# Antibody Fv variants against a Brevundimonas DUF7662 domain-containing protein

The target is a DUF7662 domain-containing protein from Brevundimonas.

Target sequence: MGKYAPLAAFLSRQKAPEIEMTFRDLERVVGRLLPKAATQSSWWDEAETGADDSPQTRAWQSAGFRPVVDLKSEHVRFERID

Starting Fv, numbered sequentially along each chain: VH: QVQLQESGAELVRPGASVKLSCKASGYDFEMVFSNWVKQRPGQGLEWIGNILPIVDIINYNQKFKDKATLTVDKSSNTAYIQLSSPTSEDSAVYYCTRGDYNIDYWGQGTTLTVSA VL: DIQLTQSPALMSASPGEKVTMTCSASSSIKYLYWYQQKPRSSPKPWIYLTSKLVSGVPARFSGSGSGTSYSLTISSMEAEDAATYYCQQMSSSLDTFGGGTKLELK

Predicted starting complex, target first:
Amino acid sequence: MGKYAPLAAFLSRQKAPEIEMTFRDLERVVGRLLPKAATQSSWWDEAETGADDSPQTRAWQSAGFRPVVDLKSEHVRFERID
Amino acid sequence: QVQLQESGAELVRPGASVKLSCKASGYDFEMVFSNWVKQRPGQGLEWIGNILPIVDIINYNQKFKDKATLTVDKSSNTAYIQLSSPTSEDSAVYYCTRGDYNIDYWGQGTTLTVSA
Amino acid sequence: DIQLTQSPALMSASPGEKVTMTCSASSSIKYLYWYQQKPRSSPKPWIYLTSKLVSGVPARFSGSGSGTSYSLTISSMEAEDAATYYCQQMSSSLDTFGGGTKLELK
């Protein structure tokens, strides 16, 4: 998780089965800017990155969520996996 | 220990704006939604809306968009609901709630009575 | 906008009876939450994520369902279970409560 530990902590506290955030909201939660790589769908894609290889993927997976990103609107919806 | 301390019962005249408060302690106030729920006597529960203090997310039930305004004071860990132009339809118990993943906490409720 | 319809609005059960109440959603949802409320008290969280019991809730309670159809079951009624039960769903921007099922001891 590393630099995305604040995201894991935030998502772990959420009761709702989904939460929608702008990239700006996400940056406020994480306490840092998203990398340029976040403008690519592959950065969000768990099948492409895997939890062990990706600190962002480890963060949302450890909290029990997966992202559904809309790069055009710069929104992400975190959906509870089970 | 998590506590939600709601303001005391209110009796107001129609049209006199009213603001109810909910002071939170024992958890990270900024990271968790604060919710408001209305219950009229003998009636069910109505979700009014919520607010997430760490970011600018505020959600309203459409029914209450022109009635309720939700705010927070981060320095005092207090959530507020302001009711505009109250009528007898607004007489109810108002709960503040906050949810953690496995546990939901509810305030004791504030009774608002709008005199006819 | 998702509406939740609870049935029945009112029911009775004798000690030891199996109790089942339902919550129907106007469109498909992923998870349902249940609350117990007794007179002069705040609602208490009871079941979360459709089927998981809140800590302290007796094991005789269970929750189930998917899509638009959900239920709360008490395997064997006890006097303390007499209360009003509310279902709730949450979406990204809207929570909805059902109208409630009042369960009385027969």
């Amino acid at each position: 998780m590393g630099k995305y530990a604040p995201l894991a902590a935030f998502l772990s506290r959420q009761k709702a089965p989904e939460i929608e955030m702008t990239f700006r909201d996400l940056e406020r939660v994480v306490g840092r800017l998203l990398p340029k790589a976040a403008t690519q769908s592959s950065w969000w894609d768990e099948a492409e990155t895997g939890a062990d290889d990706s600190p962002q993927t480890r963060a949302w997976q450890s909290a029990g969520f997966r992202p559904v990103v809309d790069l055009k609107s710069e929104h992400v919806r975190f959906e509870r996996i089970d | 220990q998590v506590q939600l301390q709601e303001s005391g019962a209110e009796l107001v005249r129609p049209g006199a704006s009213v603001k109810l408060s909910c002071k939170a302690s024992g958890y990270d106030f900024e990271m968790v939604f604060s919710n408001w729920v209305k219950q009229r006597p003998g009636q069910g529960l109505e979700w009014i809306g919520n607010i997430l203090p760490i970011v600018d997310i505020i959600n309203y039930n459409q029914k209450f968009k022109d009635k309720a305004t939700l705010t927070v004071d981060k320095s005092s860990n207090t959530a507020y609901i302001q009711l505009s132009s109250p009528t007898s339809e607004d007489s109810a118990v108002y709960y503040c709630t906050r949810g953690d993943y496995n546990i939901d906490y509810w305030g004791q409720g504030t009774t608002l009575t709008v005199s006819a | 906008d998702i509406q939740l319809t609870q049935s029945p609005a009112l029911m009775s059960a004798s000690p030891g009876e199996k109790v089942t109440m339902t919550c129907s959603a106007s469109s498909s949802i992923k998870y349902l939450y249940w609350y117990q409320q007794k007179p002069r008290s705040s609602p208490k969280p009871w079941i979360y994520l459709t089927s998981k019991l809140v800590s302290g809730v007796p094991a005789r309670f269970s929750g189930s369902g998917s899509g638009t159809s959900y239920s709360l079951t008490i395997s064997s009624m006890e006097a303390e279970d007499a209360a009003t039960y509310y279902c709730q769903q949450m979406s990204s921007s809207l929570d909805t409560f059902g109208g409630g099922t009042k369960l009385e001891l027969k």

All structures and binding effects described here are computed, and none has been measured.

## 1. VL Asp95 to Tyr

Swapping VL Asp95 to Tyr gives a large predicted loss against the baseline, the best design so far. This CDR-L3 aspartate has no steady target contact, yet the variant cannot be placed reliably on the target. The contacts do not explain why.

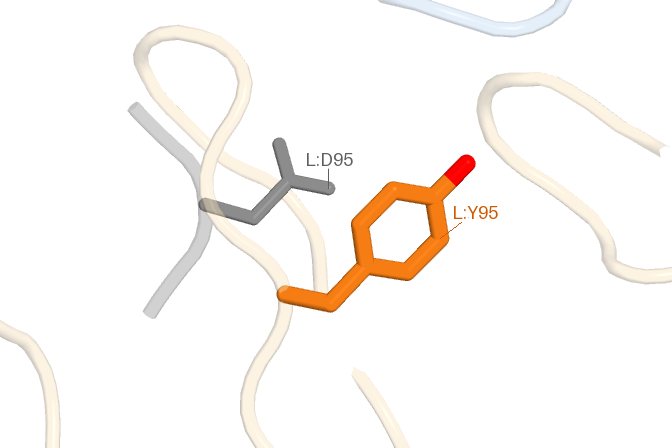
VL Asp95 to Tyr, with the old side chain gray and the new one orange; target residues, blue elsewhere, are too distant to appear. Throughout, dashed lines are the polar contacts of just the one model drawn; only those that persist from model to model count as bonds in the text.

## 2. VH Arg98 to Lys

With VH Arg98 changed to Lys, the variant scores level with the baseline and is not kept. The CDR-H3 arginine sits near the like charge of target Arg13, while lysine makes no steady contact. VL Gln88 gains a hydrogen bond to target Lys15, and VH Met31 loses its backbone hydrogen bond to target Gln14, changes that may cancel.

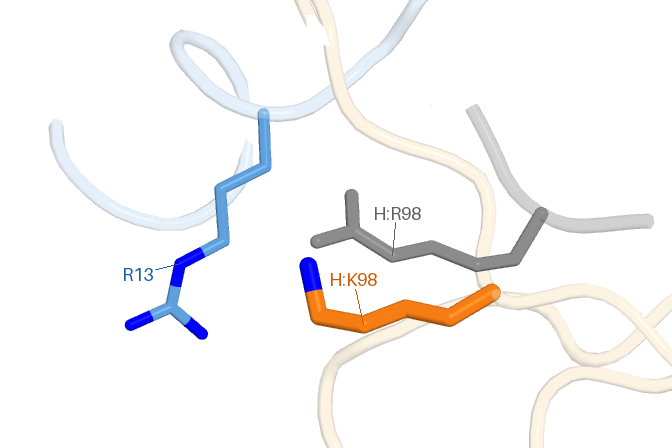
VH Arg98 to Lys beside target Arg13.

## 3. VL Tyr31 to Lys and VL Leu49 to Asp

Together, VL Tyr31 to Lys and VL Leu49 to Asp score far below the baseline. Tyr31 in CDR-L1 packs against target Pro17 and Arg80 and hydrogen-bonds to the Asp82 backbone; Leu49 in CDR-L2 has no steady contact. The variant's placement is uncertain. Replacing a ring with a positive charge near Arg80 could be costly, but either swap may be responsible.

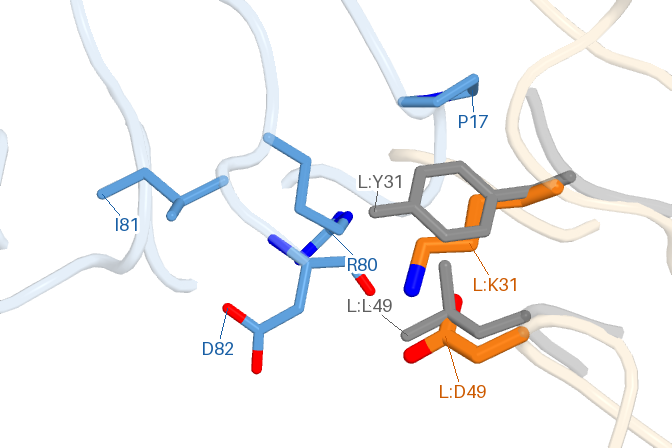
VL Tyr31 to Lys and Leu49 to Asp, overlaid on the baseline pose with target Pro17, Arg80, Ile81 and Asp82.

## 4. VL Tyr33 to Asp

The modelled interface deteriorates sharply when VL Tyr33 becomes Asp. This CDR-L1 tyrosine lies against target Lys15 and hydrogen-bonds to its backbone, whereas the variant finds no dependable pose. Aspartate complements lysine's charge but probably lacks the ring's reach and packing surface.

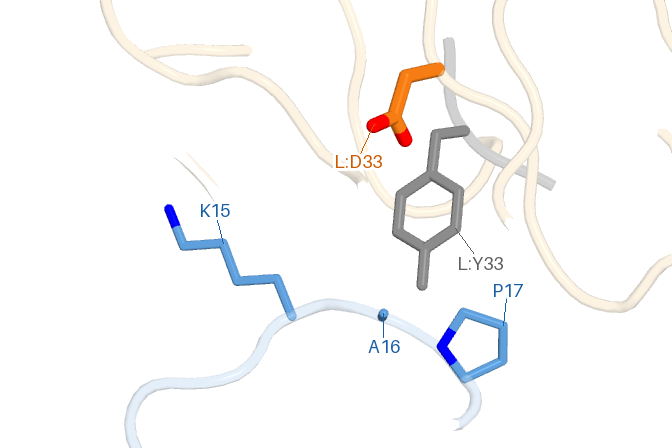
VL Tyr33 to Asp near target Lys15, Ala16 and Pro17.

## 5. VH Ile57 to Val

Shortening VH Ile57 to Val brings a predicted loss. The CDR-H2 isoleucine rests against Asp25 on a target helix. Valine, one carbon smaller, may not fill that space, though the variant's pose is too uncertain to tell.

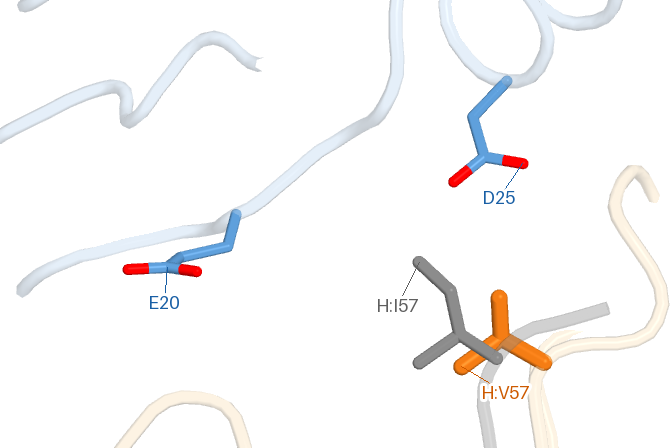
VH Ile57 to Val near target Glu20 and Asp25.

## 6. VH Tyr101 to Gln and VH Asp104 to Ser

Pairing VH Tyr101 to Gln with VH Asp104 to Ser causes a large predicted loss. In the baseline's CDR-H3, Tyr101 packs against target Arg80 and Asp104 forms a salt bridge with target Lys15. With both ring and charge removed, no reliable pose emerges, and their contributions cannot be separated.

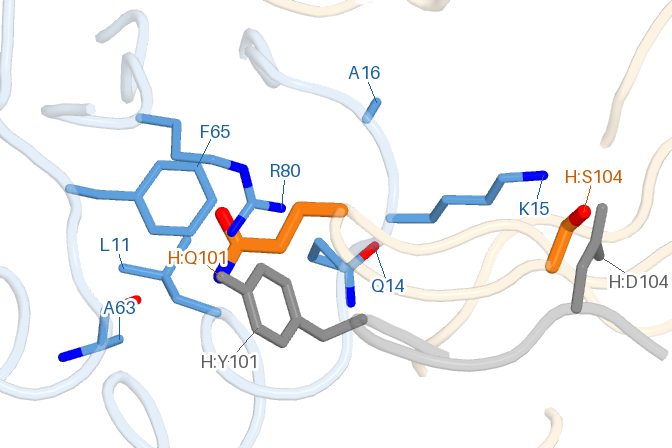
VH Tyr101 to Gln and Asp104 to Ser, overlaid on the baseline pose with target residues including Lys15 and Arg80.

## 7. VH Asp28 to Arg and VH Asp104 to Gly

A variant carrying VH Asp28 to Arg and VH Asp104 to Gly scores far below the baseline. Asp28 in CDR-H1 only grazes target Arg13, where arginine could add repulsion, and glycine cannot replace the salt bridge to target Lys15. Placement is again uncertain, and the loss of Asp104 is a suspect shared with variant 6.

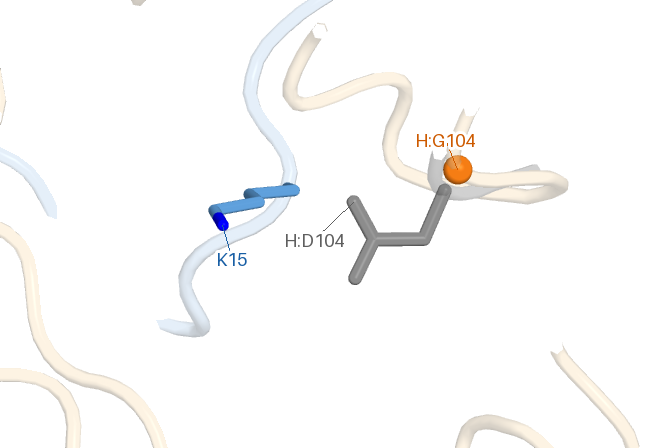
VH Asp104 to Gly beside target Lys15.

## 8. VH Met31 to Leu and VH Val55 to Ile

The modelled interface improves with VH Met31 to Leu and VH Val55 to Ile, and this variant becomes the baseline. Leu31 in CDR-H1 keeps the backbone hydrogen bond to target Gln14 but gives up packing on Phe10, which VH Ile54 now contacts. In CDR-H2, Ile55 retains target Asp25 and trades Arg28 for Met21. A better hydrophobic fit is plausible, although neither swap is tested alone.

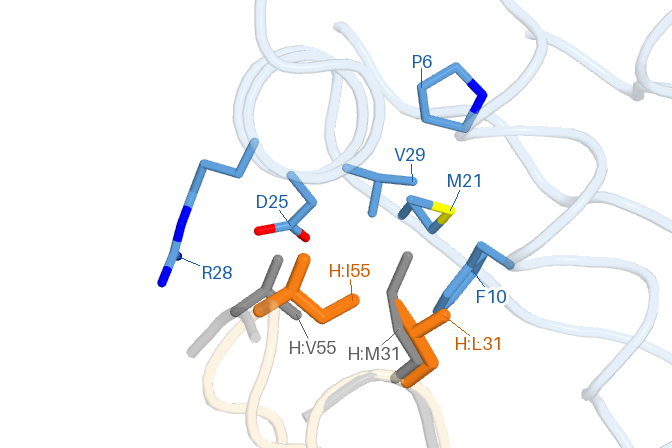
VH Met31 to Leu and Val55 to Ile among target residues including Phe10, Met21, Asp25 and Arg28.

## 9. VL Ser92 to Ala

Changing VL Ser92 to Ala leaves the prediction essentially unchanged, so the baseline stays. Both small CDR-L3 side chains pack against Glu18 on a target strand, suggesting that the hydroxyl is dispensable. The bond from VL Gln88 to target Lys15 reappears without evident benefit.

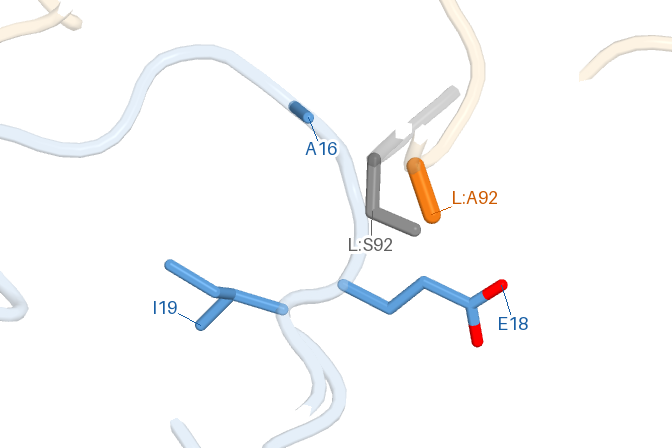
VL Ser92 to Ala near target Ala16, Glu18 and Ile19.

## 10. VH Val32 to Leu

Lengthening VH Val32 to Leu yields a predicted gain and is carried forward. This CDR-H1 position still packs against target Arg13, now joined by VH Tyr101, and VL Gln88 hydrogen-bonds to target Lys15. Because that bond also appears in neutral variants, closer packing around the arginine's long side chain is the likelier explanation.

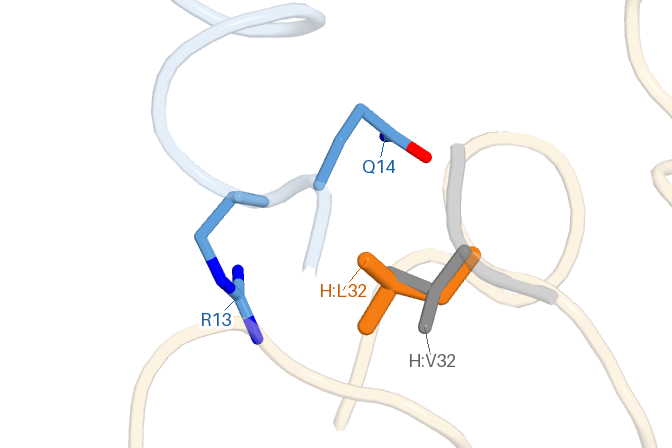
VH Val32 to Leu beside target Arg13 and Gln14.

## 11. VH Leu52 to Ile and VH Ile57 to Leu

Combining VH Leu52 to Ile with VH Ile57 to Leu puts the variant far below the baseline. Position 52 still contacts target Phe10, but position 57 loses what is by now a light touch on Glu20, and VH Ile55 leaves target Met21. Only branching changes, so CDR-H2 appears sensitive to side-chain shape at one or both sites.

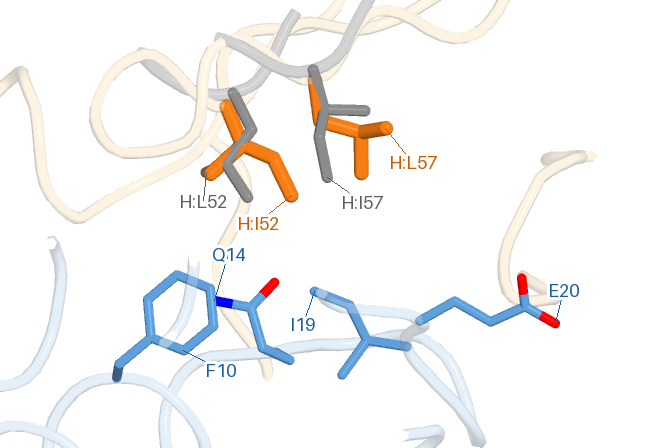
VH Leu52 to Ile and Ile57 to Leu near target Phe10, Gln14, Ile19 and Glu20.

## 12. VH Arg98 to Asp

Reversing the charge with VH Arg98 to Asp produces a predicted loss. The like-charge pairing with target Arg13 disappears, but aspartate makes no steady contact. VH Ile55 loses target Met21 while gaining a backbone hydrogen bond to Arg28, and VL Tyr31 gains packing on target Pro17 and Arg80. Since lysine does not help either, the apparent repulsion seems not to be limiting.

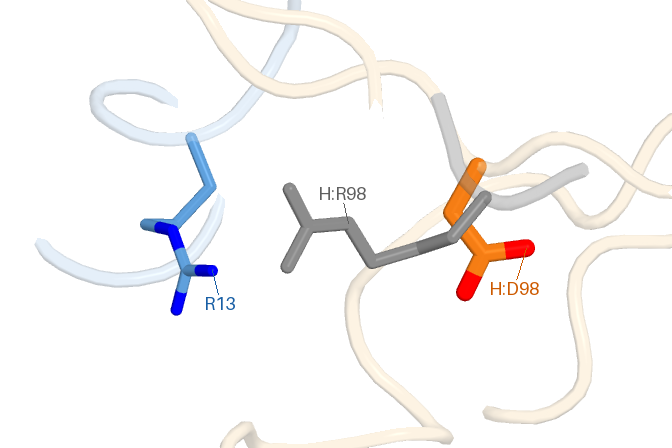
VH Arg98 to Asp beside target Arg13.

## 13. VL Ser91 to Phe

With VL Ser91 swapped to Phe, the modelled interface deteriorates severely. The CDR-L3 serine just brushes target Pro17, and the variant has no trustworthy pose. There may be too little room for a ring.

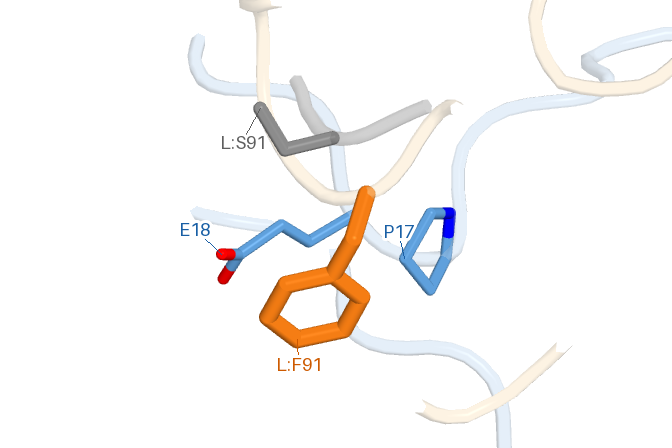
VL Ser91 to Phe, overlaid on the baseline pose with target Pro17 and Glu18.

## 14. VH Phe33 to Leu and VL Tyr33 to Glu

A large predicted loss follows VH Phe33 to Leu combined with VL Tyr33 to Glu. Phe33 in CDR-H1 now only skims target Gln14 and Ile19, while Tyr33 packs along Lys15. The variant cannot be placed confidently. The result echoes variant 4, where an acid also replaces this tyrosine, but the VH swap may contribute.

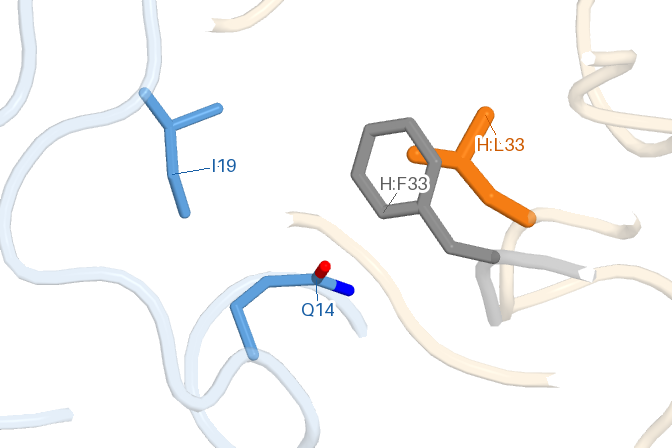
VH Phe33 to Leu near target Gln14 and Ile19.

## 15. VH Asp104 to Gln

On its own, VH Asp104 to Gln scores far below the baseline. Aspartate packs against target Lys15 and pairs with its charge; with the longer, neutral glutamine, no dependable pose remains. Alongside variants 6 and 7, this suggests that the salt bridge anchors the interface.

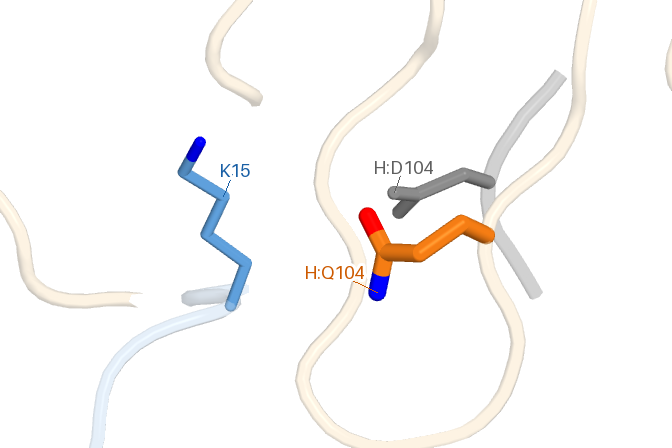
VH Asp104 to Gln beside target Lys15.

## 16. VH Leu31 to Trp and VH Asp100 to Asn

Making both VH Leu31 to Trp and VH Asp100 to Asn leads to a large predicted loss. Leu31 bonds to target Gln14 through its backbone, and Asp100 in CDR-H3 forms a salt bridge with target Arg13. Tryptophan may crowd the site and asparagine removes the charge, so either could account for the unreliable pose.

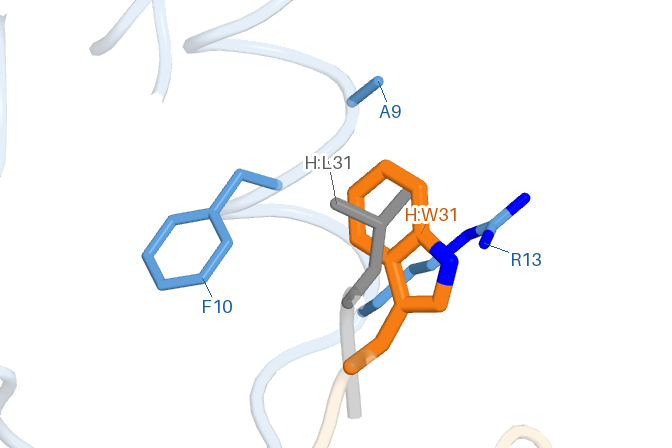
VH Leu31 to Trp near target Ala9, Phe10 and Arg13.

## 17. VH Leu31 to Tyr and VL Ser91 to Gly

The variant with VH Leu31 to Tyr and VL Ser91 to Gly falls far below the baseline. Its placement is too uncertain to show whether the backbone bond to target Gln14 or the light contact with Pro17 survives. A ring may fit poorly at VH 31, or glycine may loosen CDR-L3.

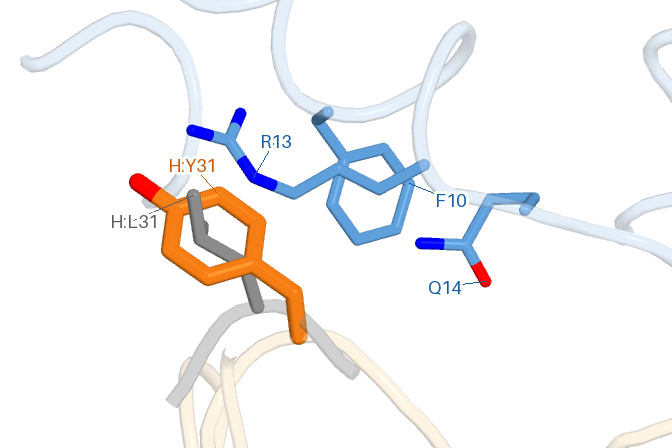
VH Leu31 to Tyr near target Phe10, Arg13 and Gln14.

## 18. VH Gly99 to Asp and VL Ser92 to Ala

VH Gly99 to Asp with VL Ser92 to Ala scores above the baseline, and both swaps are kept. Glycine has no steady contact, whereas Asp99 in CDR-H3 packs against target Lys15, bringing a complementary charge nearby without a modelled salt bridge. Ala92 packs on target Glu18, which serine only grazes in this baseline. Alanine's earlier neutral result points toward Asp99, but that comparison uses a different baseline.

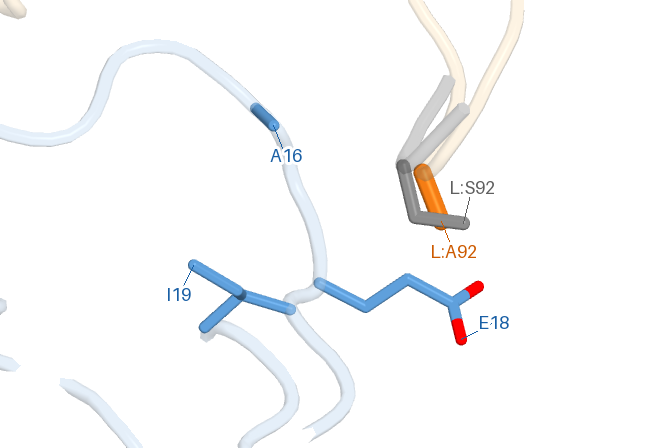
VL Ser92 to Ala near target Ala16, Glu18 and Ile19.

## The final design

Variant 18 is the best overall, scoring far above the starting Fv with a confidently modelled interface. It carries the swaps to VH Leu31, Leu32, Ile55 and Asp99 and VL Ala92.

Final Fv: VH: QVQLQESGAELVRPGASVKLSCKASGYDFELLFSNWVKQRPGQGLEWIGNILPIIDIINYNQKFKDKATLTVDKSSNTAYIQLSSPTSEDSAVYYCTRDDYNIDYWGQGTTLTVSA VL: DIQLTQSPALMSASPGEKVTMTCSASSSIKYLYWYQQKPRSSPKPWIYLTSKLVSGVPARFSGSGSGTSYSLTISSMEAEDAATYYCQQMSASLDTFGGGTKLELK

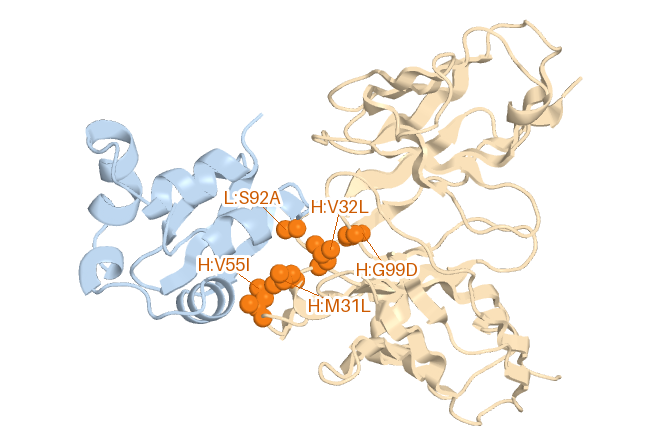
The final complex, with the target pale blue, the Fv pale orange and side chains that differ from the start as orange spheres.

## What this target wants from a binder

The predictions favor surrounding Lys15, on a target loop, with charge, packing and hydrogen bonds. VH Asp104 supplies the salt bridge, VH Asp99 and VL Tyr33 and Met90 pack against it, and VL Tyr35 and Gln88 hydrogen-bond to it. Single swaps most clearly support keeping the acid at VH 104 and the tyrosine at VL 33.

On the target's helices, the models pair Arg13 with VH Asp100 and Arg28 with VH Asp56, though neither salt bridge is tested alone. They favor leucine at VH 32 against Arg13, and aliphatic side chains at VH Leu52, Ile54 and Ile55 over target Phe10, Val29 and Met21. VH Tyr101 and VL Tyr31 provide rings against target Arg80, and a small residue suits VL 92 beside Glu18.

The predictions argue against bulk at VL 91, probably against rings at VH 31, and against shortening VH Ile57 or changing CDR-H2 branching at 52 and 57 together. Adding an acid simply because a basic target residue is near fails at VL 33 and VH 98. Even a residue without steady contacts, such as VL Asp95, can be costly to replace. The predicted gains come from modest changes that leave the salt bridges and tyrosines in place.